Biochemist: The target is a flavodoxin-like domain-containing protein from Bacilli: MNNIAVIYQSHYGTTQKYAEWIAQALDADLLNRKKVSVSDLSQYDMIIYGGGLYAGGLLGIDLVSKSKFKHLVVFTVGLADPKLMDYAEIMAKAFQNQAYQPDQVYHFRGGIDYPKLSFLHRSLMTLLKKTVEKKSDSEISAEGKAILETYGQKVDFIDKEVLIPLLTYVKEILA

Our starting minibinder is: NDDKREIQRLIRAAIGLAREELSKVDDPESDEAILLRALIATLQRFLEHVTNDAASSIIDRDVDQIFRIPEAM

Backbone model:
Amino acid sequence: MNNIAVIYQSHYGTTQKYAEWIAQALDADLLNRKKVSVSDLSQYDMIIYGGGLYAGGLLGIDLVSKSKFKHLVVFTVGLADPKLMDYAEIMAKAFQNQAYQPDQVYHFRGGIDYPKLSFLHRSLMTLLKKTVEKKSDSEISAEGKAILETYGQKVDFIDKEVLIPLLTYVKEILA
Amino acid sequence: NDDKREIQRLIRAAIGLAREELSKVDDPESDEAILLRALIATLQRFLEHVTNDAASSIIDRDVDQIFRIPEAM
């Protein structure tokens, strides 16, 4: 049997939910990024890292961006619709060394529970809404549309079916 | 104008809250501390750009950097 680790870092739990489903589907170890070091990872045939998008990057990505692994899969979780997003800059900042690129990258949509936001995150949402609310629809980025669409609400965009390509890839590689 | 002043107020409030969160982090080399410092730096540049009436393309870039908020939580 192949050893697989699914590692996550999440502020509010949506990245964790995807990581839990992936680990269950693959019979993988589920590890919290905050409780693991790079030396703990050498035993695994496959590393699957899930990071939430956060100001300027991916939470905890330095765990997997500075070493070579047998196989590395990365997924992101964000509020914006992945079909409308451009992830090129985010991924370039995360994986600057060409030798340490992931095998595959997947982008999933999370959600928001506005009442559960910290004061900081609520303050950021208010600021961001104020800056985009006067723009025309054609001027608003995918992120801005997500903010306006969900402001003040509890919305869950989590979808198990978006995992199928990731699960298929992992099963094919490790077969 | 009123929108500019409101945006400046909101940026300053966000900076204050981010500094408060940073003060609670025990390990200054942790990922959380690094990201909070990056967020504060981004907010400070945004405040400068808004204050100086920077071009909309510059403002949009600042906003995009901030919008990379987590999963969105």

How does it sit?

Structural biologist: Its three helices cover a nonpolar helical face of the target, including L120, L124, L127 and L128. Binder L35 and P70 reach the target's Y54 loop, while binder D3, D31 and D60 form salt bridges. All structures and swap outcomes here are computed, not measured. Each round builds on the template, the best design so far.

Biochemist: Does E32K reduce binding to the target?

Structural biologist: Yes, predicted binding falls sharply. Binder E32, in helix 2, only grazes target K34, and lysine finds no stable partner. The binder shifts, losing its D3 salt bridge to target K130 and its E21 contact with target L120. Repulsion between the lysines may contribute.

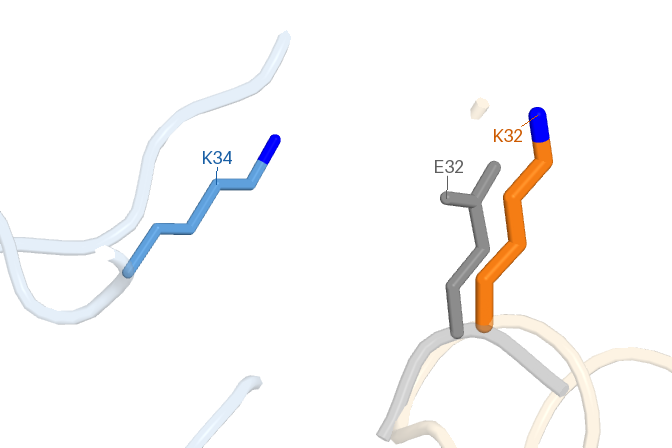
E32K near target K34, with the old side chain gray, the new one orange and target residues blue. Only one of the repeated predictions is pictured each time, with dashes for its possible hydrogen bonds; the description keeps to bonds found in a majority of the models.

Biochemist: Verdict on L17Y?

Structural biologist: Neutral in the prediction, so leucine stays. In helix 1 it lies against target F119 and L120. Tyrosine keeps both and reaches target S123, without evident benefit.

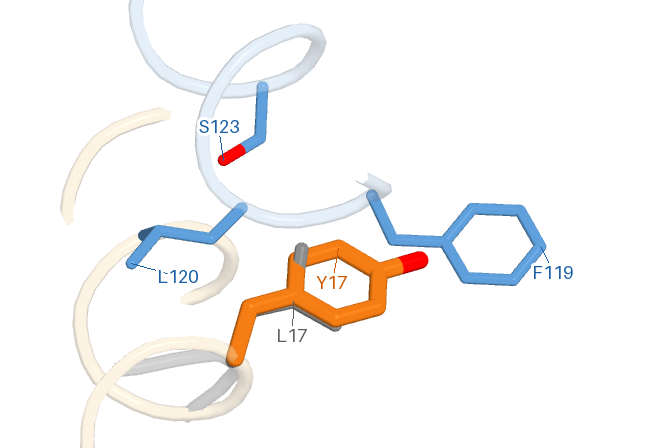
L17Y beside target F119, L120 and S123.

Biochemist: Is E32G+E71R harmful or helpful to the complex?

Structural biologist: Predicted to be very harmful, with no reliable placement of the binder. Previously, E32 grazed target K34, and E71, in helix 3, made a backbone hydrogen bond with target G111. Glycine could loosen helix 2, and arginine reverses a charge, but I can't separate their effects.

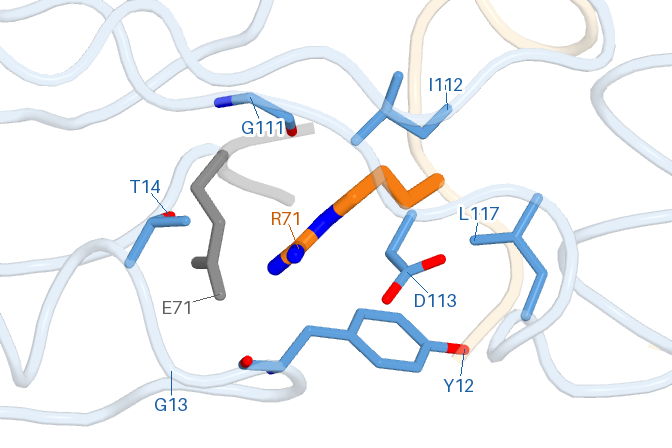
E71R overlaid on the template's pose, near target Y12, G111 and D113.

Biochemist: Is M73Q worth pursuing for binding?

Structural biologist: No, it is expected to bind far worse, and its position becomes uncertain. The binder's terminal methionine rests against target Y12, L117 and H121. A polar amide may suit that partly nonpolar patch poorly.

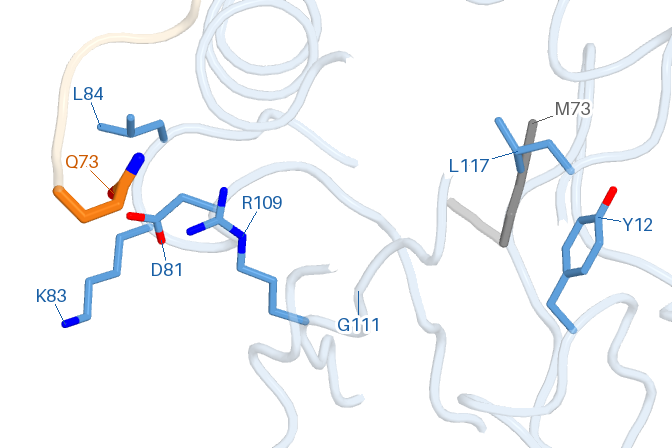
M73Q overlaid on the template's pose, near target Y12 and L117.

Biochemist: In your view, is D3E a gain or a loss?

Structural biologist: Seemingly a wash for predicted binding, so aspartate stays. From helix 1 it pairs with target K130 and K134. The longer glutamate bridges only to K134 and lies along it, which appears sufficient.

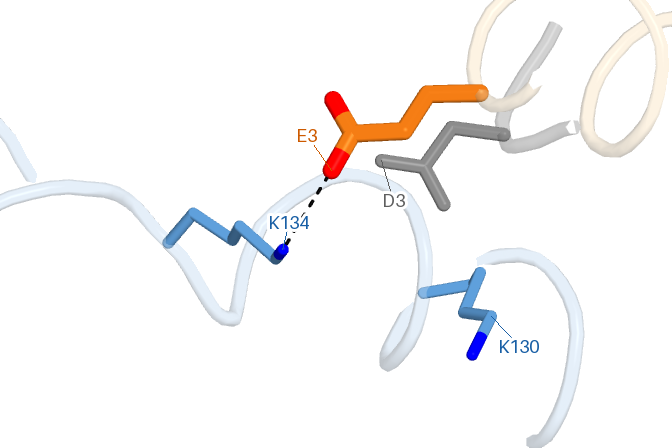
D3E with target K130 and K134.

Biochemist: Does L10F+L39D reduce binding?

Structural biologist: Yes, greatly in the prediction, which yields no trustworthy arrangement. L10, in helix 1, touched target T126, L127 and K130, while L39, in helix 2, met target L120 and L124. Burying a charge against those leucines is the likelier problem, though neither swap is isolated.

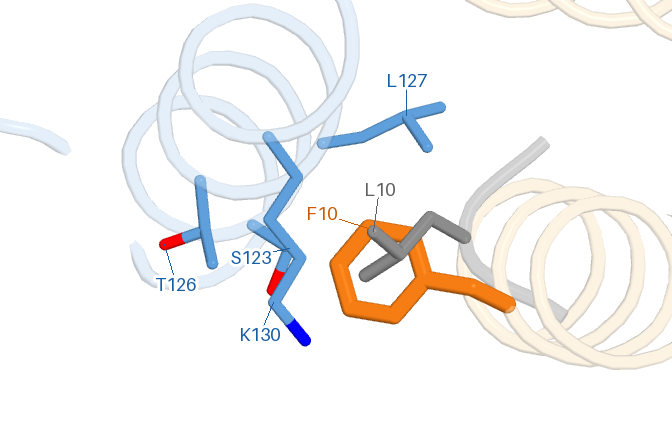
L10F beside target T126, L127 and K130.

Biochemist: Verdict on I7D+I66F?

Structural biologist: Strongly detrimental as modelled, leaving the docking unresolved. I7, in helix 1, leaned on target K130, and I66, in helix 3, on target L128. Aspartate might weaken its helix, or the ring might crowd the interface.

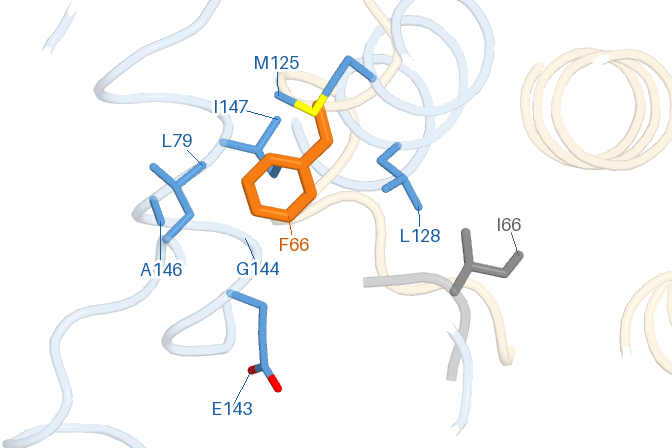
I66F overlaid on the template's pose, near target M125, L128 and I147.

Biochemist: Is D31V harmful or helpful?

Structural biologist: Very harmful by prediction, with no dependable complex emerging. D31, in helix 2, pairs with target R33 but also lies near target D62. Valine removes both attraction and repulsion, and is a poorer fit for a polar site, which may explain the loss.

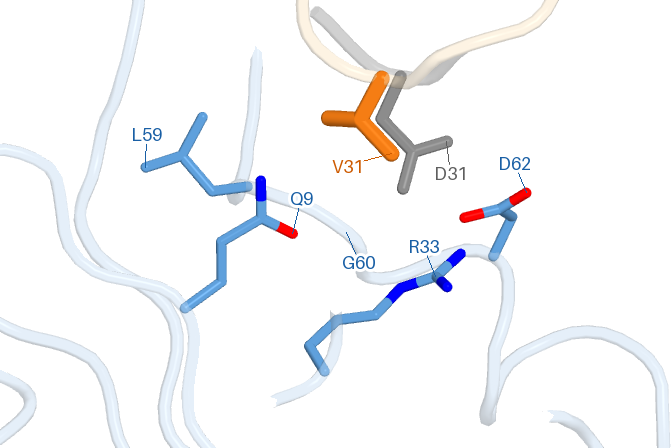
D31V overlaid on the template's pose, near target R33, L59 and D62.

Biochemist: Is P70K worth pursuing?

Structural biologist: Yes, it is predicted to bind far better and becomes the template. Proline, in helix 3, touched target L53 and Y54, whereas lysine lies against target H121, L124 and M125. Binder D31, I69 and A72 gain contacts with target L59, Y54 and G52, respectively. Lysine forms no salt bridge, so the benefit plausibly comes from its long hydrocarbon stem and from freeing the backbone of proline's constraint.

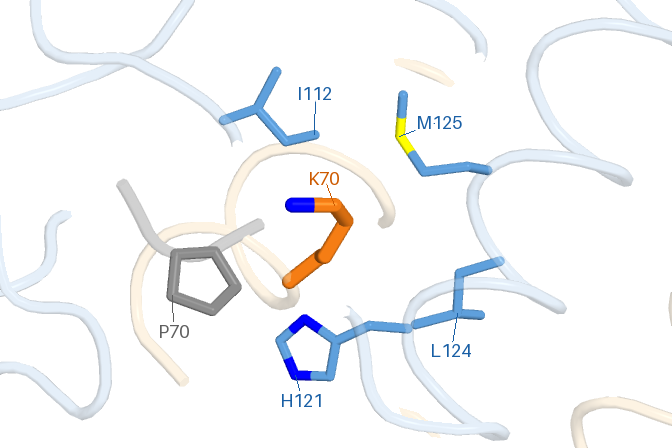
P70K with the old binder overlaid on the new pose, near target H121, L124 and M125.

Biochemist: Would you call M73F a gain or a loss?

Structural biologist: Seemingly neither, as computed, so methionine stays. In this template, both residues touch target H121 and make a backbone hydrogen bond with target H11. Another large nonpolar side chain apparently serves equally well.

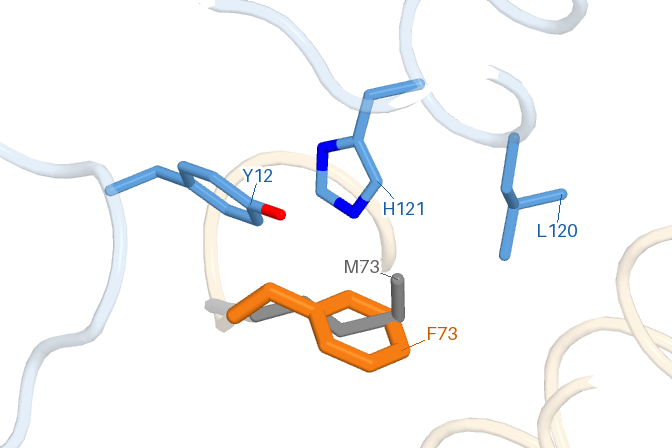
M73F near target Y12, L120 and H121.

Biochemist: Does D64G+F67L reduce binding?

Structural biologist: No, predicted binding increases, and both helix 3 swaps join the template. D64 hydrogen-bonded to target S141 but sat against the like-charged E143, which glycine scarcely brushes. L67 keeps phenylalanine's contacts with target L79, L128, E143 and I147 and adds M125. Binder I34 and A38 now meet target Y54, while binder R68 moves from there to target L53. Less repulsion, a better fit or both could be responsible.

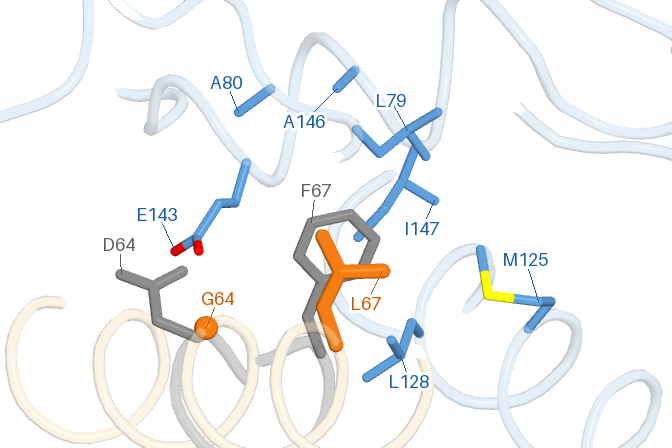
D64G+F67L with target L79, M125, L128, E143 and I147.

Biochemist: Verdict on A18F+D60Y?

Structural biologist: Predicted neutral, so neither is kept. In helix 1, F18 adds target L124 to alanine's contact with L120. In helix 3, Y60 trades the salt bridge to target K135 for packing along that loop and a hydrogen bond to the target's S136 backbone. Losses elsewhere, including binder L39 against target L120, may offset the added surface.

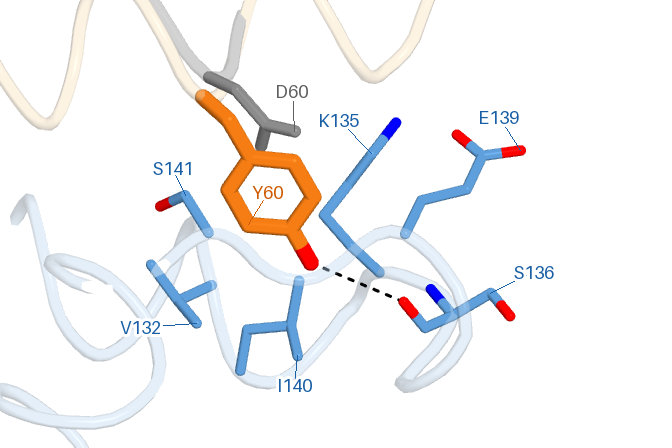
D60Y with target V132, K135, S136 and E139.

Biochemist: Is L10V+L35S harmful or helpful?

Structural biologist: Neither; it is modelled as roughly neutral, and the template stands. V10 keeps target L127 but loses T126 and K130. In helix 2, L35 covered target Y54 and L59, while serine just skims L59. Binder D31 also loses its bridge to target R33, so these contacts seem dispensable here.

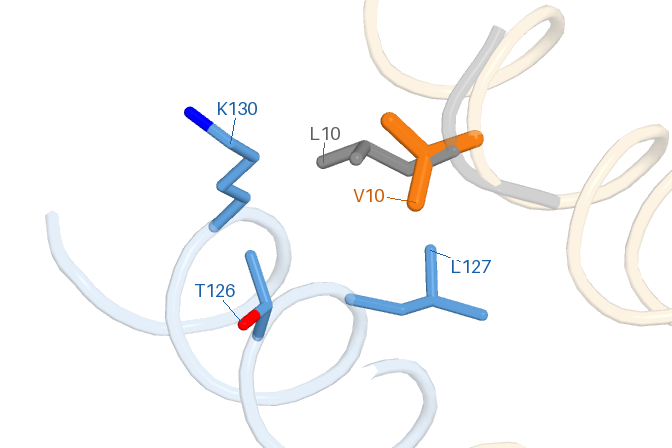
L10V beside target T126, L127 and K130.

Biochemist: Is D60H+E71Y worth pursuing?

Structural biologist: No, predicted binding is far worse. H60 replaces the salt bridge to target K135 with a hydrogen bond. E71 lay against target G78 and L79, hydrogen-bonding to the latter's backbone, but tyrosine moves to target L117 and H121. Binder A72 also leaves target G52. Since losing D60 was tolerated alongside A18F, I suspect E71Y, without proof.

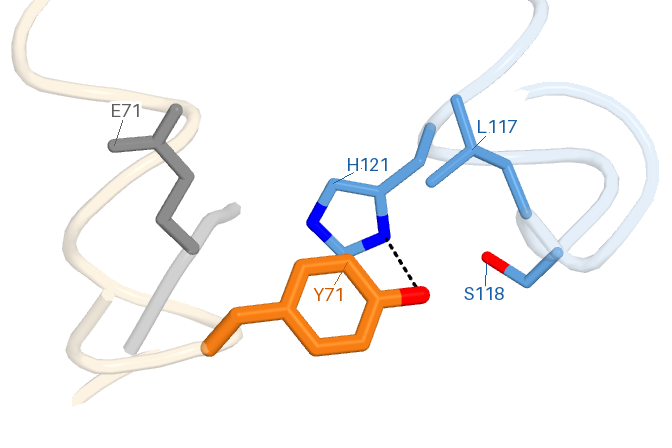
E71Y with the old binder overlaid on the new pose, near target L117, S118 and H121.

Biochemist: Do you see L10I as a gain or a loss?

Structural biologist: Seemingly a wash in the prediction, so leucine stays. Like valine, isoleucine retains target L127 and gives up T126 and K130, suggesting that a modest aliphatic contact is enough.

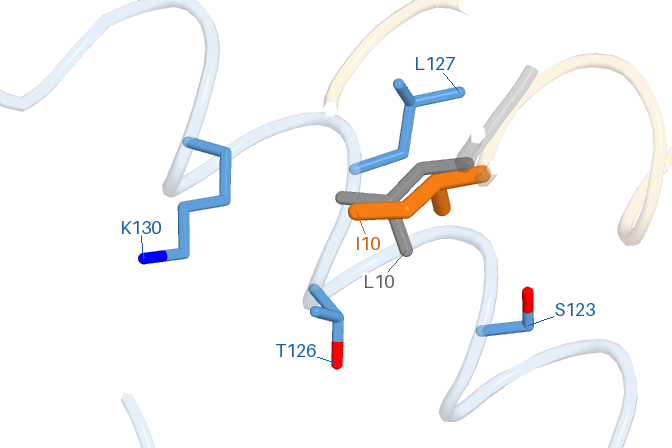
L10I beside target S123, T126, L127 and K130.

Biochemist: Does G64N+L67F reduce binding?

Structural biologist: Yes, expected binding drops, and the template stands. Where glycine barely reached target E143, asparagine presses against it and bonds to target S141. F67 loses target M125, and binder I34 and A38 leave target Y54. Because asparagine is uncharged, repulsion alone probably doesn't explain the preference for G64 with L67. Size at either position may matter.

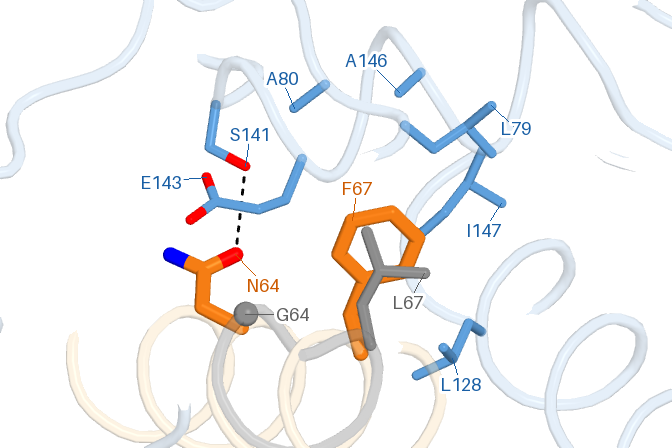
G64N+L67F with target L79, L128, S141, E143 and I147.

Biochemist: Which design comes out best overall?

Structural biologist: The one carrying D64G+F67L+P70K, predicted to bind far better than the start: NDDKREIQRLIRAAIGLAREELSKVDDPESDEAILLRALIATLQRFLEHVTNDAASSIIDRDVGQILRIKEAM

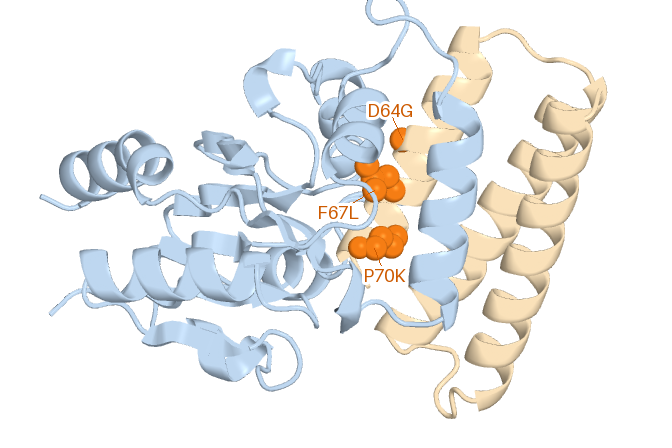
The final complex, with the target pale blue, the binder pale orange and D64G+F67L+P70K as orange spheres.

Biochemist: So what does this target want from a binder?

Structural biologist: The predictions favor nonpolar cover for the target's leucine-rich helix, supplied by binder L10, I11, L39, L43, F46, V63, I66 and L67, though some of these were never varied. The gains come in binder helix 3: lysine over proline at 70, and glycine at 64 together with leucine at 67. Binder I34, A38 and I69 then surround target Y54, and binder E71 meets the backbone of target L79.

They also favor keeping the acids at binder 31 and 32, near target R33 and K34, and a large nonpolar residue at binder 73. Binder positions 3, 10 and 17 tolerate similar side chains. Avoid E32K, D31V and M73Q, each judged on the starting design. A charge at binder 39, a ring at 66 and replacements for E71 also look unfavorable, but that evidence comes only from paired swaps.